The target is the dihydrolipoamide acyltransferase component of the branched-chain alpha-keto acid dehydrogenase complex from Pseudonocardia, possibly a single domain of it.

Target sequence: MSTDIVMPQLGLTMETGILTGWLVQEGATVAQDDPVAEISTDKVEHELVAPADGVITILRPADDEAELPVGTVLARLN

Starting nanobody, numbered sequentially along the chain: QVQLQESGGGLVQPGGSLRLSCAASGRTFSTLAMGWFRQAPGKGREFVASIDGNGDSTDYTDSVKGRFTISRDNAKNTMYLQMNNLKPEDTATYYCARGNYPIPSVLESNYYHWGQGTQVTVSS

Predicted structure:
Amino acid sequence: MSTDIVMPQLGLTMETGILTGWLVQEGATVAQDDPVAEISTDKVEHELVAPADGVITILRPADDEAELPVGTVLARLN
Amino acid sequence: QVQLQESGGGLVQPGGSLRLSCAASGRTFSTLAMGWFRQAPGKGREFVASIDGNGDSTDYTDSVKGRFTISRDNAKNTMYLQMNNLKPEDTATYYCARGNYPIPSVLESNYYHWGQGTQVTVSS
């Protein structure tokens, strides 16, 4: 079964976030809670972690200038 | 994988109180946002309360503000929901959930791990 890693709600009123970096490479094997991406809200960067063990497929490039809606699929774990 | 187990549900009269617990087990090295959701029979699952990874920021759905308090004890890997002044409309299965990010969310889709649920019934 696959798991989508999405742009989370980045505060109780925010509707977009910025994917600023990937911390793993396409096709990497990751474990639950491994840091996989950096995201930004209101100029504060935080790490998203893997929600499960698996192999990551990256679906969106990091782009400091692109605001992505909450719910945008960023990657998939299989 | 992390596993979540709710406890503390039961039958209570209107105006009563219950305290729900959500114990996390398995590999849980990160302090991530958690939340409570509830589902009444025949209805969709709805947001109740959320708490950030450190316990500093909380939010509540309007119908429970002032009556419910979410908290967490990270040393015990446990989150709590204190429910006071319970009403018949609070009757539901209550689920705890854990995200992959430290900031809380009202959106069900931001939570990746879910407990099996505990029943709360408020009835005279």

All structures and binding effects described here are computed predictions; none has been measured.

### Variant 1: R27L/F29Y/V106Y/H113M

Two swaps fall in CDR1 and two in CDR3. R27 contacts the target's A31 and Q32, hydrogen-bonds to Q32 and forms a salt bridge with the target's D53, while F29 lies near D33 with little contact. V106 hydrogen-bonds to Q9 through its backbone, and H113 packs against Q32 and P51 and hydrogen-bonds to the P51 backbone. The variant is predicted to bind much more weakly than the starting design, which remains the best design so far. The model gives no reliable placement for the new side chains. Leucine cannot replace arginine's charge, which may contribute, but the four swaps cannot be separated.

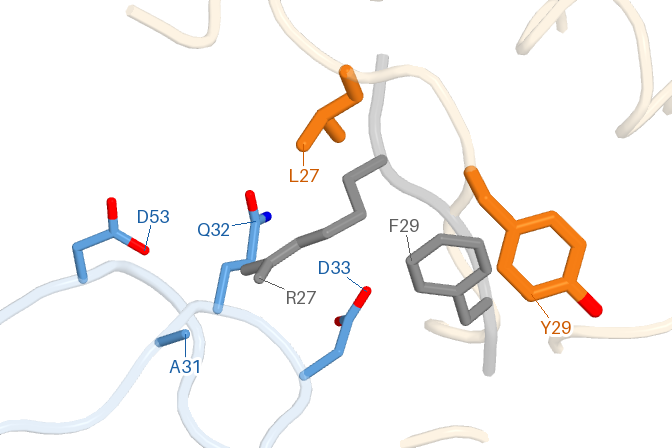
R27L and F29Y near the target's A31, Q32, D33 and D53, with the old side chains in gray, the new ones in orange and the target's residues in blue. In every panel, a dashed line is a polar contact in that particular model; some don't hold up in repeat predictions, and the text doesn't count them.

### Variant 2: I103T/H113I

Both swaps are in CDR3. I103 packs against the target's L10 and H46; H113 touches Q32 and P51 and hydrogen-bonds to the P51 backbone. Binding is again predicted to be much weaker, and the best design so far stands. No trustworthy pose emerges. Threonine is more polar than isoleucine, and isoleucine cannot make histidine's side-chain hydrogen bond, so either swap could plausibly do harm.

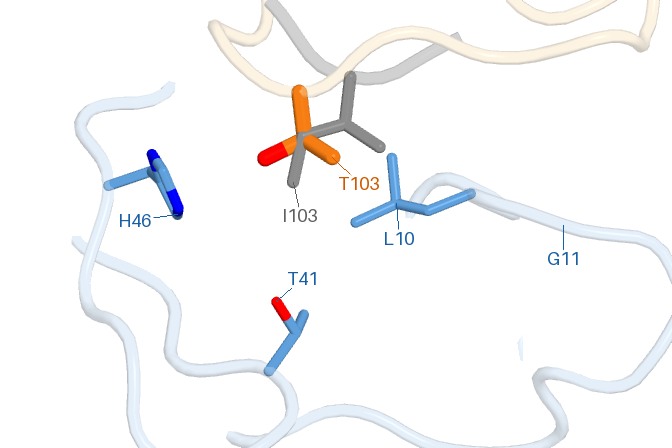
I103T near the target's L10, G11, T41 and H46.

### Variant 3: F29N

This single CDR1 swap replaces F29, which makes only slight contact with the target's D33. The variant comes out ahead in the prediction and becomes the best design so far. N29 touches D33 just as lightly. In CDR3, Y101 now hydrogen-bonds to the I39 backbone, and S105 packs against P8 and bonds to the Q9 backbone, while V106 loses its bond to Q9. A small polar side chain may simply suit a place beside an acidic residue better than a greasy ring does.

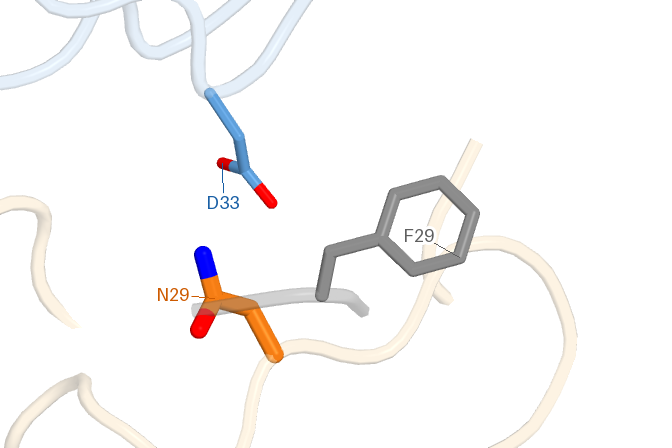
F29N beside the target's D33.

### Variant 4: Y112E

Y112, late in CDR3, packs against the target's T3 and P51, and its side chain hydrogen-bonds to the D4 backbone. With glutamate there, the variant is predicted to bind much more weakly, so N29 is kept and Y112 stays. The new side chain has no dependable position in the model. Glutamate lacks an aromatic ring and brings a negative charge close to the target's D4, and both probably count against it.

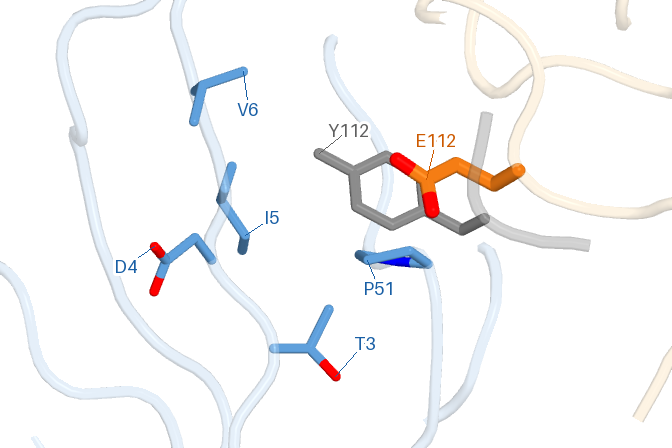
Y112E near the target's T3, D4, I5, V6 and P51.

### Variant 5: I103A

Here I103, which packs against the target's L10 and H46, is trimmed to alanine on its own. The variant comes out behind in the prediction, and the best design so far keeps I103. A103 still reaches L10 but no longer H46. Elsewhere, N29 gains a hydrogen bond to D33 and Y101 gains packing on P8, but Y101 loses its bond to I39, S105 its packing on P8 and H113 its contact with Q32. The smaller side chain's lost hydrophobic contact is a likely part of the cost.

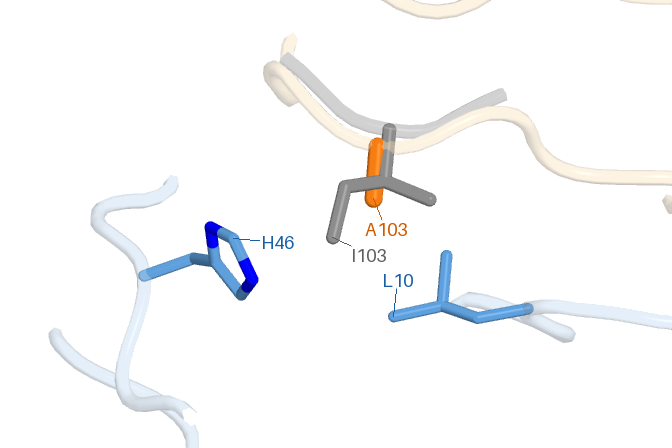
I103A near the target's L10 and H46.

### Variant 6: Y112P

Y112 is changed again, this time to proline; the tyrosine touches the target's T3 and P51 and bonds to the D4 backbone. Predicted binding falls sharply, and Y112 is retained. P112 keeps only the packing on P51. Nearby, N110 exchanges a hydrogen bond to the V6 backbone for one to the Q9 backbone. Proline has neither the ring nor the hydroxyl of tyrosine, which probably explains much of the loss.

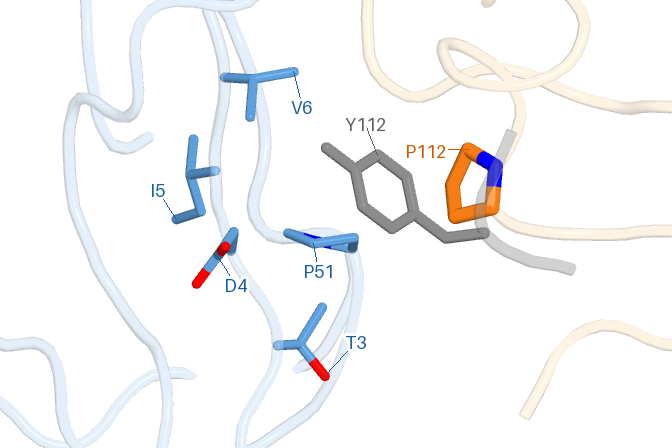
Y112P near the target's T3, D4, I5, V6 and P51.

### Variant 7: R27H

In CDR1, R27 hydrogen-bonds to the target's Q32 through its own backbone and forms a salt bridge with D53. Swapping it for histidine leaves predicted binding about level, and the best design so far is unchanged. H27 packs on Q32 and bonds to its backbone through the side chain, but the salt bridge is gone. N29 also gains packing and a hydrogen bond at D33. These gains may offset the lost charge pairing.

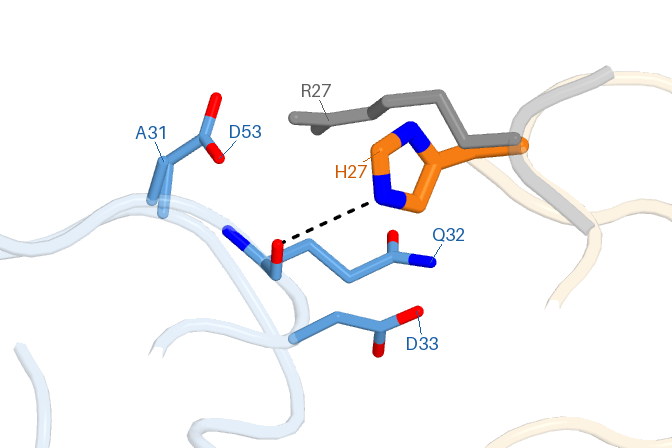
R27H near the target's A31, Q32, D33 and D53.

### Variant 8: N110D

N110 in CDR3 packs against the target's P8, and its side chain hydrogen-bonds to the V6 backbone. Aspartate is almost the same size but carries a negative charge. This variant is predicted to bind more tightly and becomes the best design so far, now with N29 and D110. D110 stays on P8 and bonds to the Q9 backbone instead. V2 gains a backbone bond to Q32, and D59 packs on L12. Y101 gains P8 but gives up I39 and H46. The charge may favor the new arrangement, though the contacts alone do not prove it.

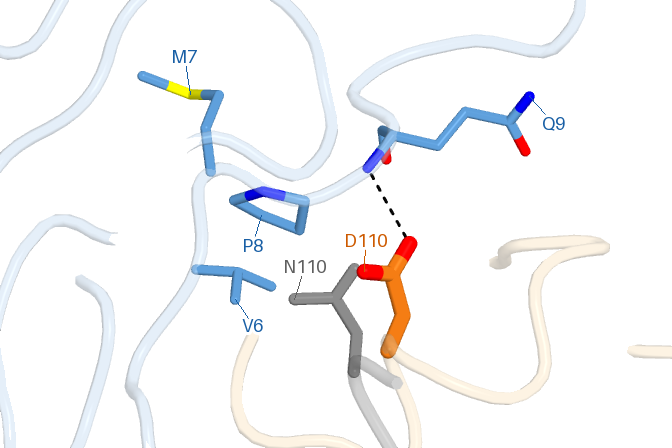
N110D near the target's V6, M7, P8 and Q9.

### Variant 9: R98E/P102T/S109D/Y112E

All four swaps are in CDR3. R98 forms a salt bridge with the target's D33; P102 sits loosely near H46 and E47, and S109 near V6. Y112 packs on T3 and P51 and hydrogen-bonds to the backbones of D4 and V6. The variant comes out far behind in the prediction and is not carried forward. Its interface cannot be placed with confidence. E98 would set like charges against each other at D33, and Y112E does badly alone, but the shares of the four swaps remain unknown.

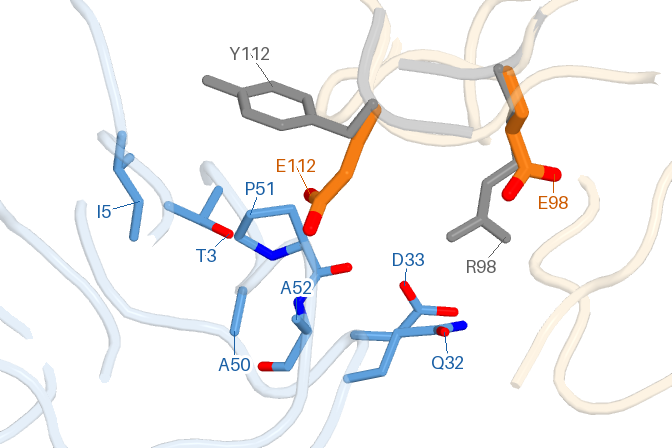
Y112E and R98E, laid onto the earlier design's pose, near the target's T3, I5, Q32, D33, A50, P51 and A52.

### Variant 10: N54S/G99T/Y101H/I103A

N54 in CDR2 and G99 in CDR3 have no steady contact with the target. Y101 packs on the target's P8, Q9, L10 and L48 and hydrogen-bonds to the Q9 backbone, while I103 packs on L10 and H46. Together, the four swaps are predicted to give tighter binding, and all are carried into the best design so far. H101 keeps P8, L10 and L48, A103 keeps L10, and N29 packs on D33; D59 loses L12. I103A is unfavorable alone in an earlier background, so its partners may compensate, but nothing here shows which one.

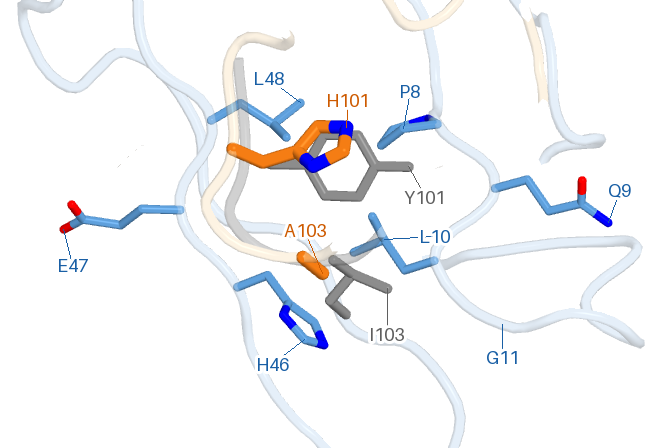
Y101H and I103A near the target's P8, Q9, L10, G11, H46, E47 and L48.

### Variant 11: V106R

V106 in CDR3 packs against the target's L12. Arginine in its place makes no real difference to predicted binding, so the best design so far keeps valine. R106 still packs on L12. Arginine's long side chain has a sizeable hydrocarbon portion, which may stand in for valine at this contact.

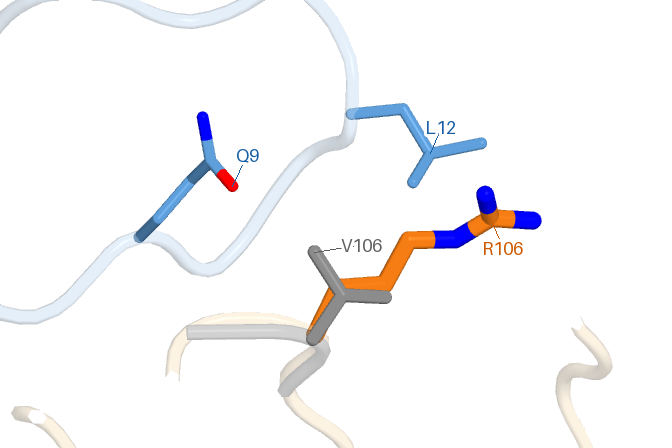
V106R near the target's Q9 and L12.

### Variant 12: P102L/Y112W

P102 only skims the target's E47. Y112 packs on T3 and P51 and hydrogen-bonds to the D4 and V6 backbones. With both CDR3 residues swapped, the variant is predicted to bind much more weakly, and neither swap is kept. The model finds no reliable pose. Tryptophan is aromatic but bulkier than tyrosine and has no hydroxyl, so a poor fit at 112 is plausible, though P102L is not ruled out as a cause.

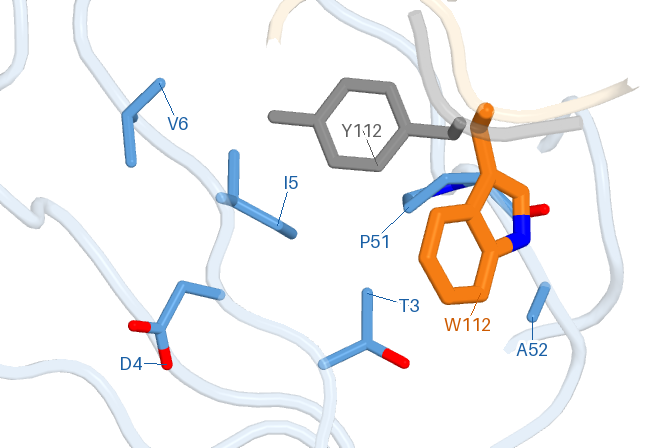
Y112W near the target's T3, D4, I5, V6, P51 and A52.

### Variant 13: N100S

N100 in CDR3 pairs backbone to backbone with the target's V49, packs on it and adds a side-chain hydrogen bond to its backbone. Shortened to serine, the residue leaves the variant far weaker in the prediction, and N100 stays. S100 keeps the backbone pairing and the packing but not the side-chain bond; N29 also loses its packing on D33. Serine is probably too short to replace asparagine's extra bond.

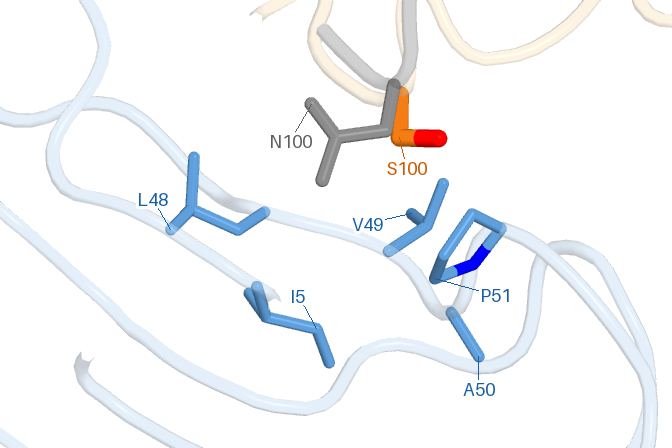
N100S near the target's I5, L48, V49, A50 and P51.

### Variant 14: R98S/N100Y/P104T/S109D

Four CDR3 residues change. R98 pairs with the target's D33, and N100 makes its backbone and side-chain bonds to V49; P104 and S109 have only marginal contact, near Q9 and V6. Predicted binding is much weaker, and the best design so far remains in place. No dependable pose results. S98 cannot form the salt bridge, and Y100 is far larger than asparagine, but the swaps are not separated.

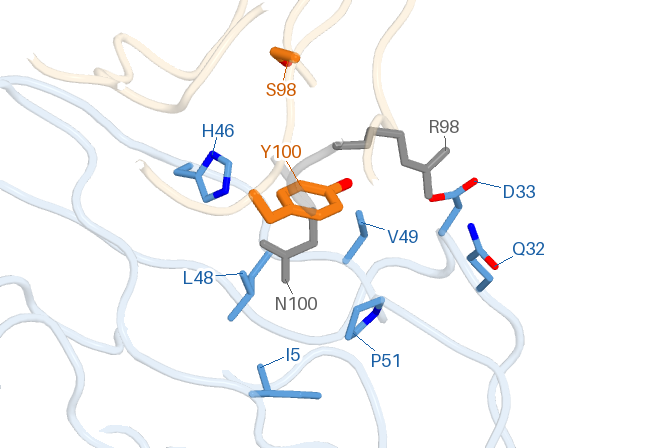
N100Y and R98S near the target's I5, Q32, D33, H46, L48, V49 and P51.

### Variant 15: H101V/D110F

H101 packs on the target's P8, L10 and L48; D110 packs on P8 and hydrogen-bonds to the Q9 backbone. This pair of CDR3 swaps comes out far behind in the prediction, so H101 and D110 are retained. V101 keeps all three contacts. F110 spreads over V6, P8, Q9, V70 and G71 but loses the bond to Q9. More contact evidently does not ensure better predicted binding; the loss of a charged, hydrogen-bonding group may matter more.

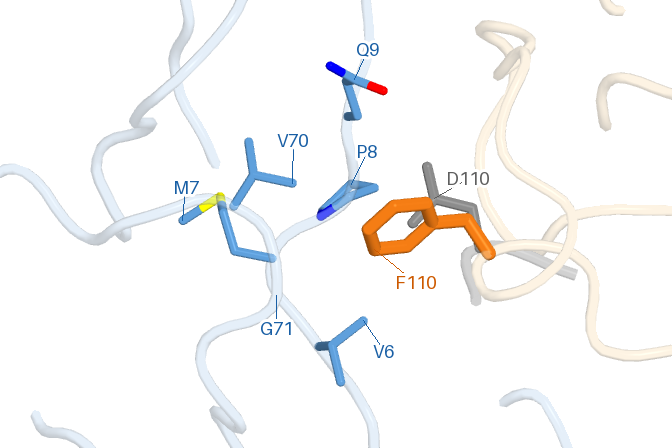
D110F near the target's V6, M7, P8, Q9, V70 and G71.

### Variant 16: P102F/S105A

In CDR3, P102 makes slight contact with the target's E47, and S105 with Q9. The double swap is predicted to bind more tightly and becomes the best design so far. F102 has no steady contact, and A105 lies lightly against Q9 and L10. The clearer change is at V106, which now pairs backbone to backbone with Q9 and packs on Q9 and G11, although N29 loses D33 and H113 loses Q32. The swaps may help the loop settle, but neither can be credited alone.

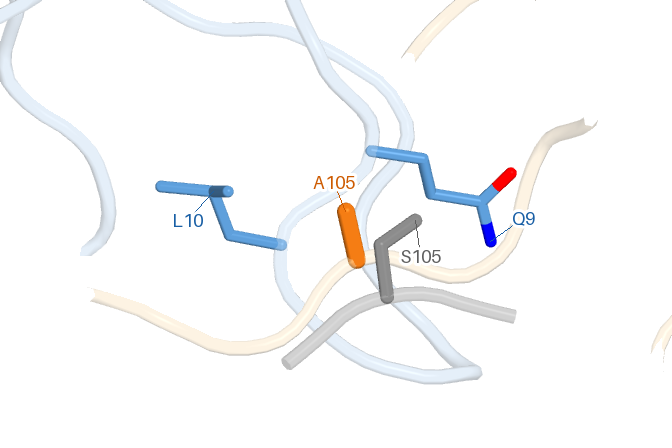
S105A near the target's Q9 and L10.

### Variant 17: D110L/Y112W

D110 packs on the target's P8 and bonds to the Q9 backbone; Y112 packs on T3 and P51 and bonds to the D4 and V6 backbones. Replacing both is predicted to weaken binding greatly, and neither swap is adopted. The modelled interface is unreliable. Leucine cannot make aspartate's side-chain hydrogen bond, and tryptophan lacks tyrosine's hydroxyl, so both changes are suspect.

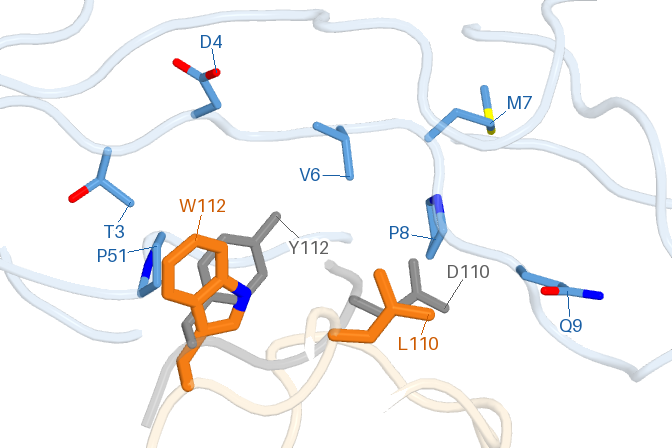
Y112W and D110L near the target's T3, D4, V6, M7, P8, Q9 and P51.

### Variant 18: Y112N

Y112, with its packing on the target's T3 and P51 and its bonds to the D4 and V6 backbones, is swapped alone for asparagine. The prediction is for much weaker binding, and tyrosine stays. N112 retains only P51, even as N29 gains packing and a hydrogen bond at D33. Asparagine is polar but small and has no ring, which suggests that polarity alone is not enough here.

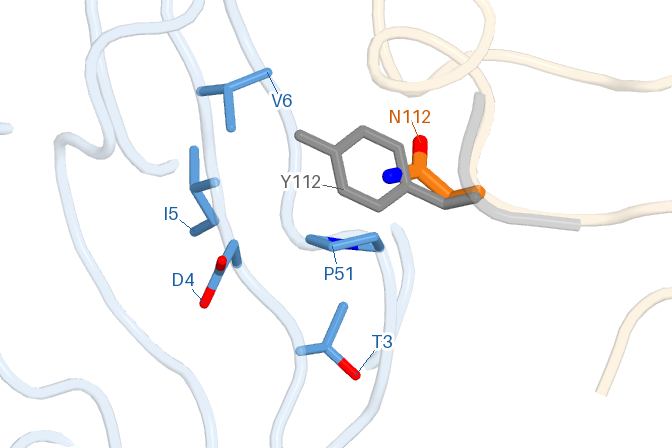
Y112N near the target's T3, D4, I5, V6 and P51.

### Variant 19: D110Q

D110 packs on the target's P8 and hydrogen-bonds to the Q9 backbone. Glutamine, longer and uncharged, puts the variant behind in the prediction, and D110 is kept. Q110 holds both contacts and adds packing on Q9. However, A103 loses L10, and V106 loses its backbone pairing and packing at Q9. The longer side chain may disturb the neighboring loop.

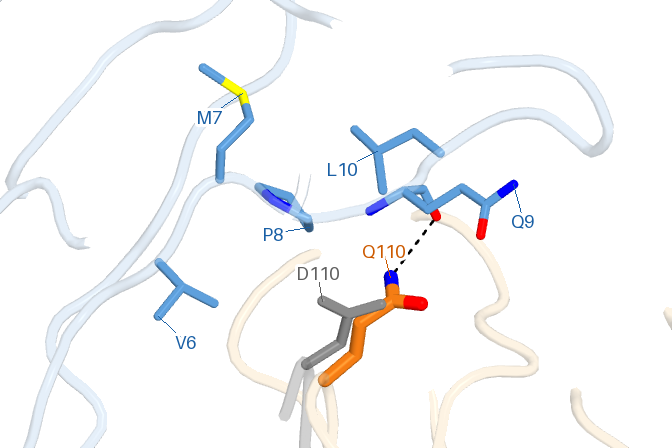
D110Q near the target's V6, M7, P8, Q9 and L10.

### The final design

The best design overall is variant 16, which is predicted to bind far more tightly than the starting nanobody. It carries F29N, N54S, G99T, Y101H, P102F, I103A, S105A and N110D.

Final sequence: QVQLQESGGGLVQPGGSLRLSCAASGRTNSTLAMGWFRQAPGKGREFVASIDGSGDSTDYTDSVKGRFTISRDNAKNTMYLQMNNLKPEDTATYYCARTNHFAPAVLESDYYHWGQGTQVTVSS

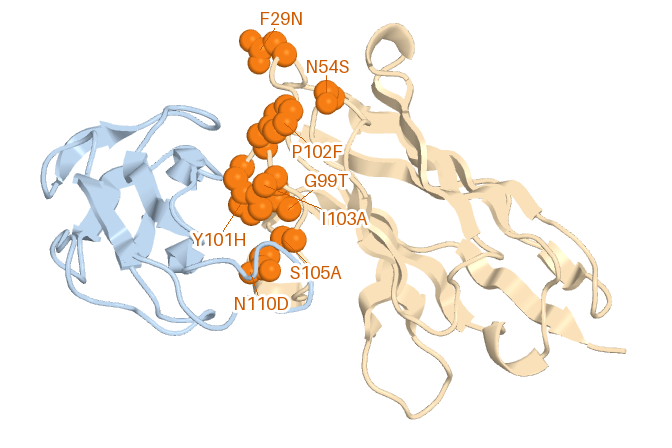
The whole final complex, with the target in pale blue, the binder in pale orange and the side chains that differ from the start as orange spheres.

### What this target wants from a binder

The predictions favor a CDR3 that lies along the target's edge from T3 to L12 and reaches V49 and P51. Y112 is the firmest requirement: glutamate, proline and asparagine each fail alone, and tryptophan fails in two combinations. The position appears to need a ring of tyrosine's size together with its hydroxyl. N100 also matters, since even serine costs much of the predicted binding at V49.

Position 110 favors a short, acidic side chain beside P8 and Q9. Asparagine and glutamine are weaker there, and the large hydrophobic swaps fail, though only in combination. R98 is best left to pair with D33, with the caution that its replacements are never tested alone.

Other positions are more tolerant. R27 can become histidine and V106 arginine with little predicted change, and asparagine is preferred to phenylalanine at 29. Small side chains at 103 and 105 work in the final design, but alanine at 103 is unfavorable alone in an earlier background, so it should be judged together with its neighbors. H113 is prudent to keep, as both variants that replace it fare badly, though never in isolation. Above all, the predictions advise against trading specific hydrogen bonds for extra greasy surface.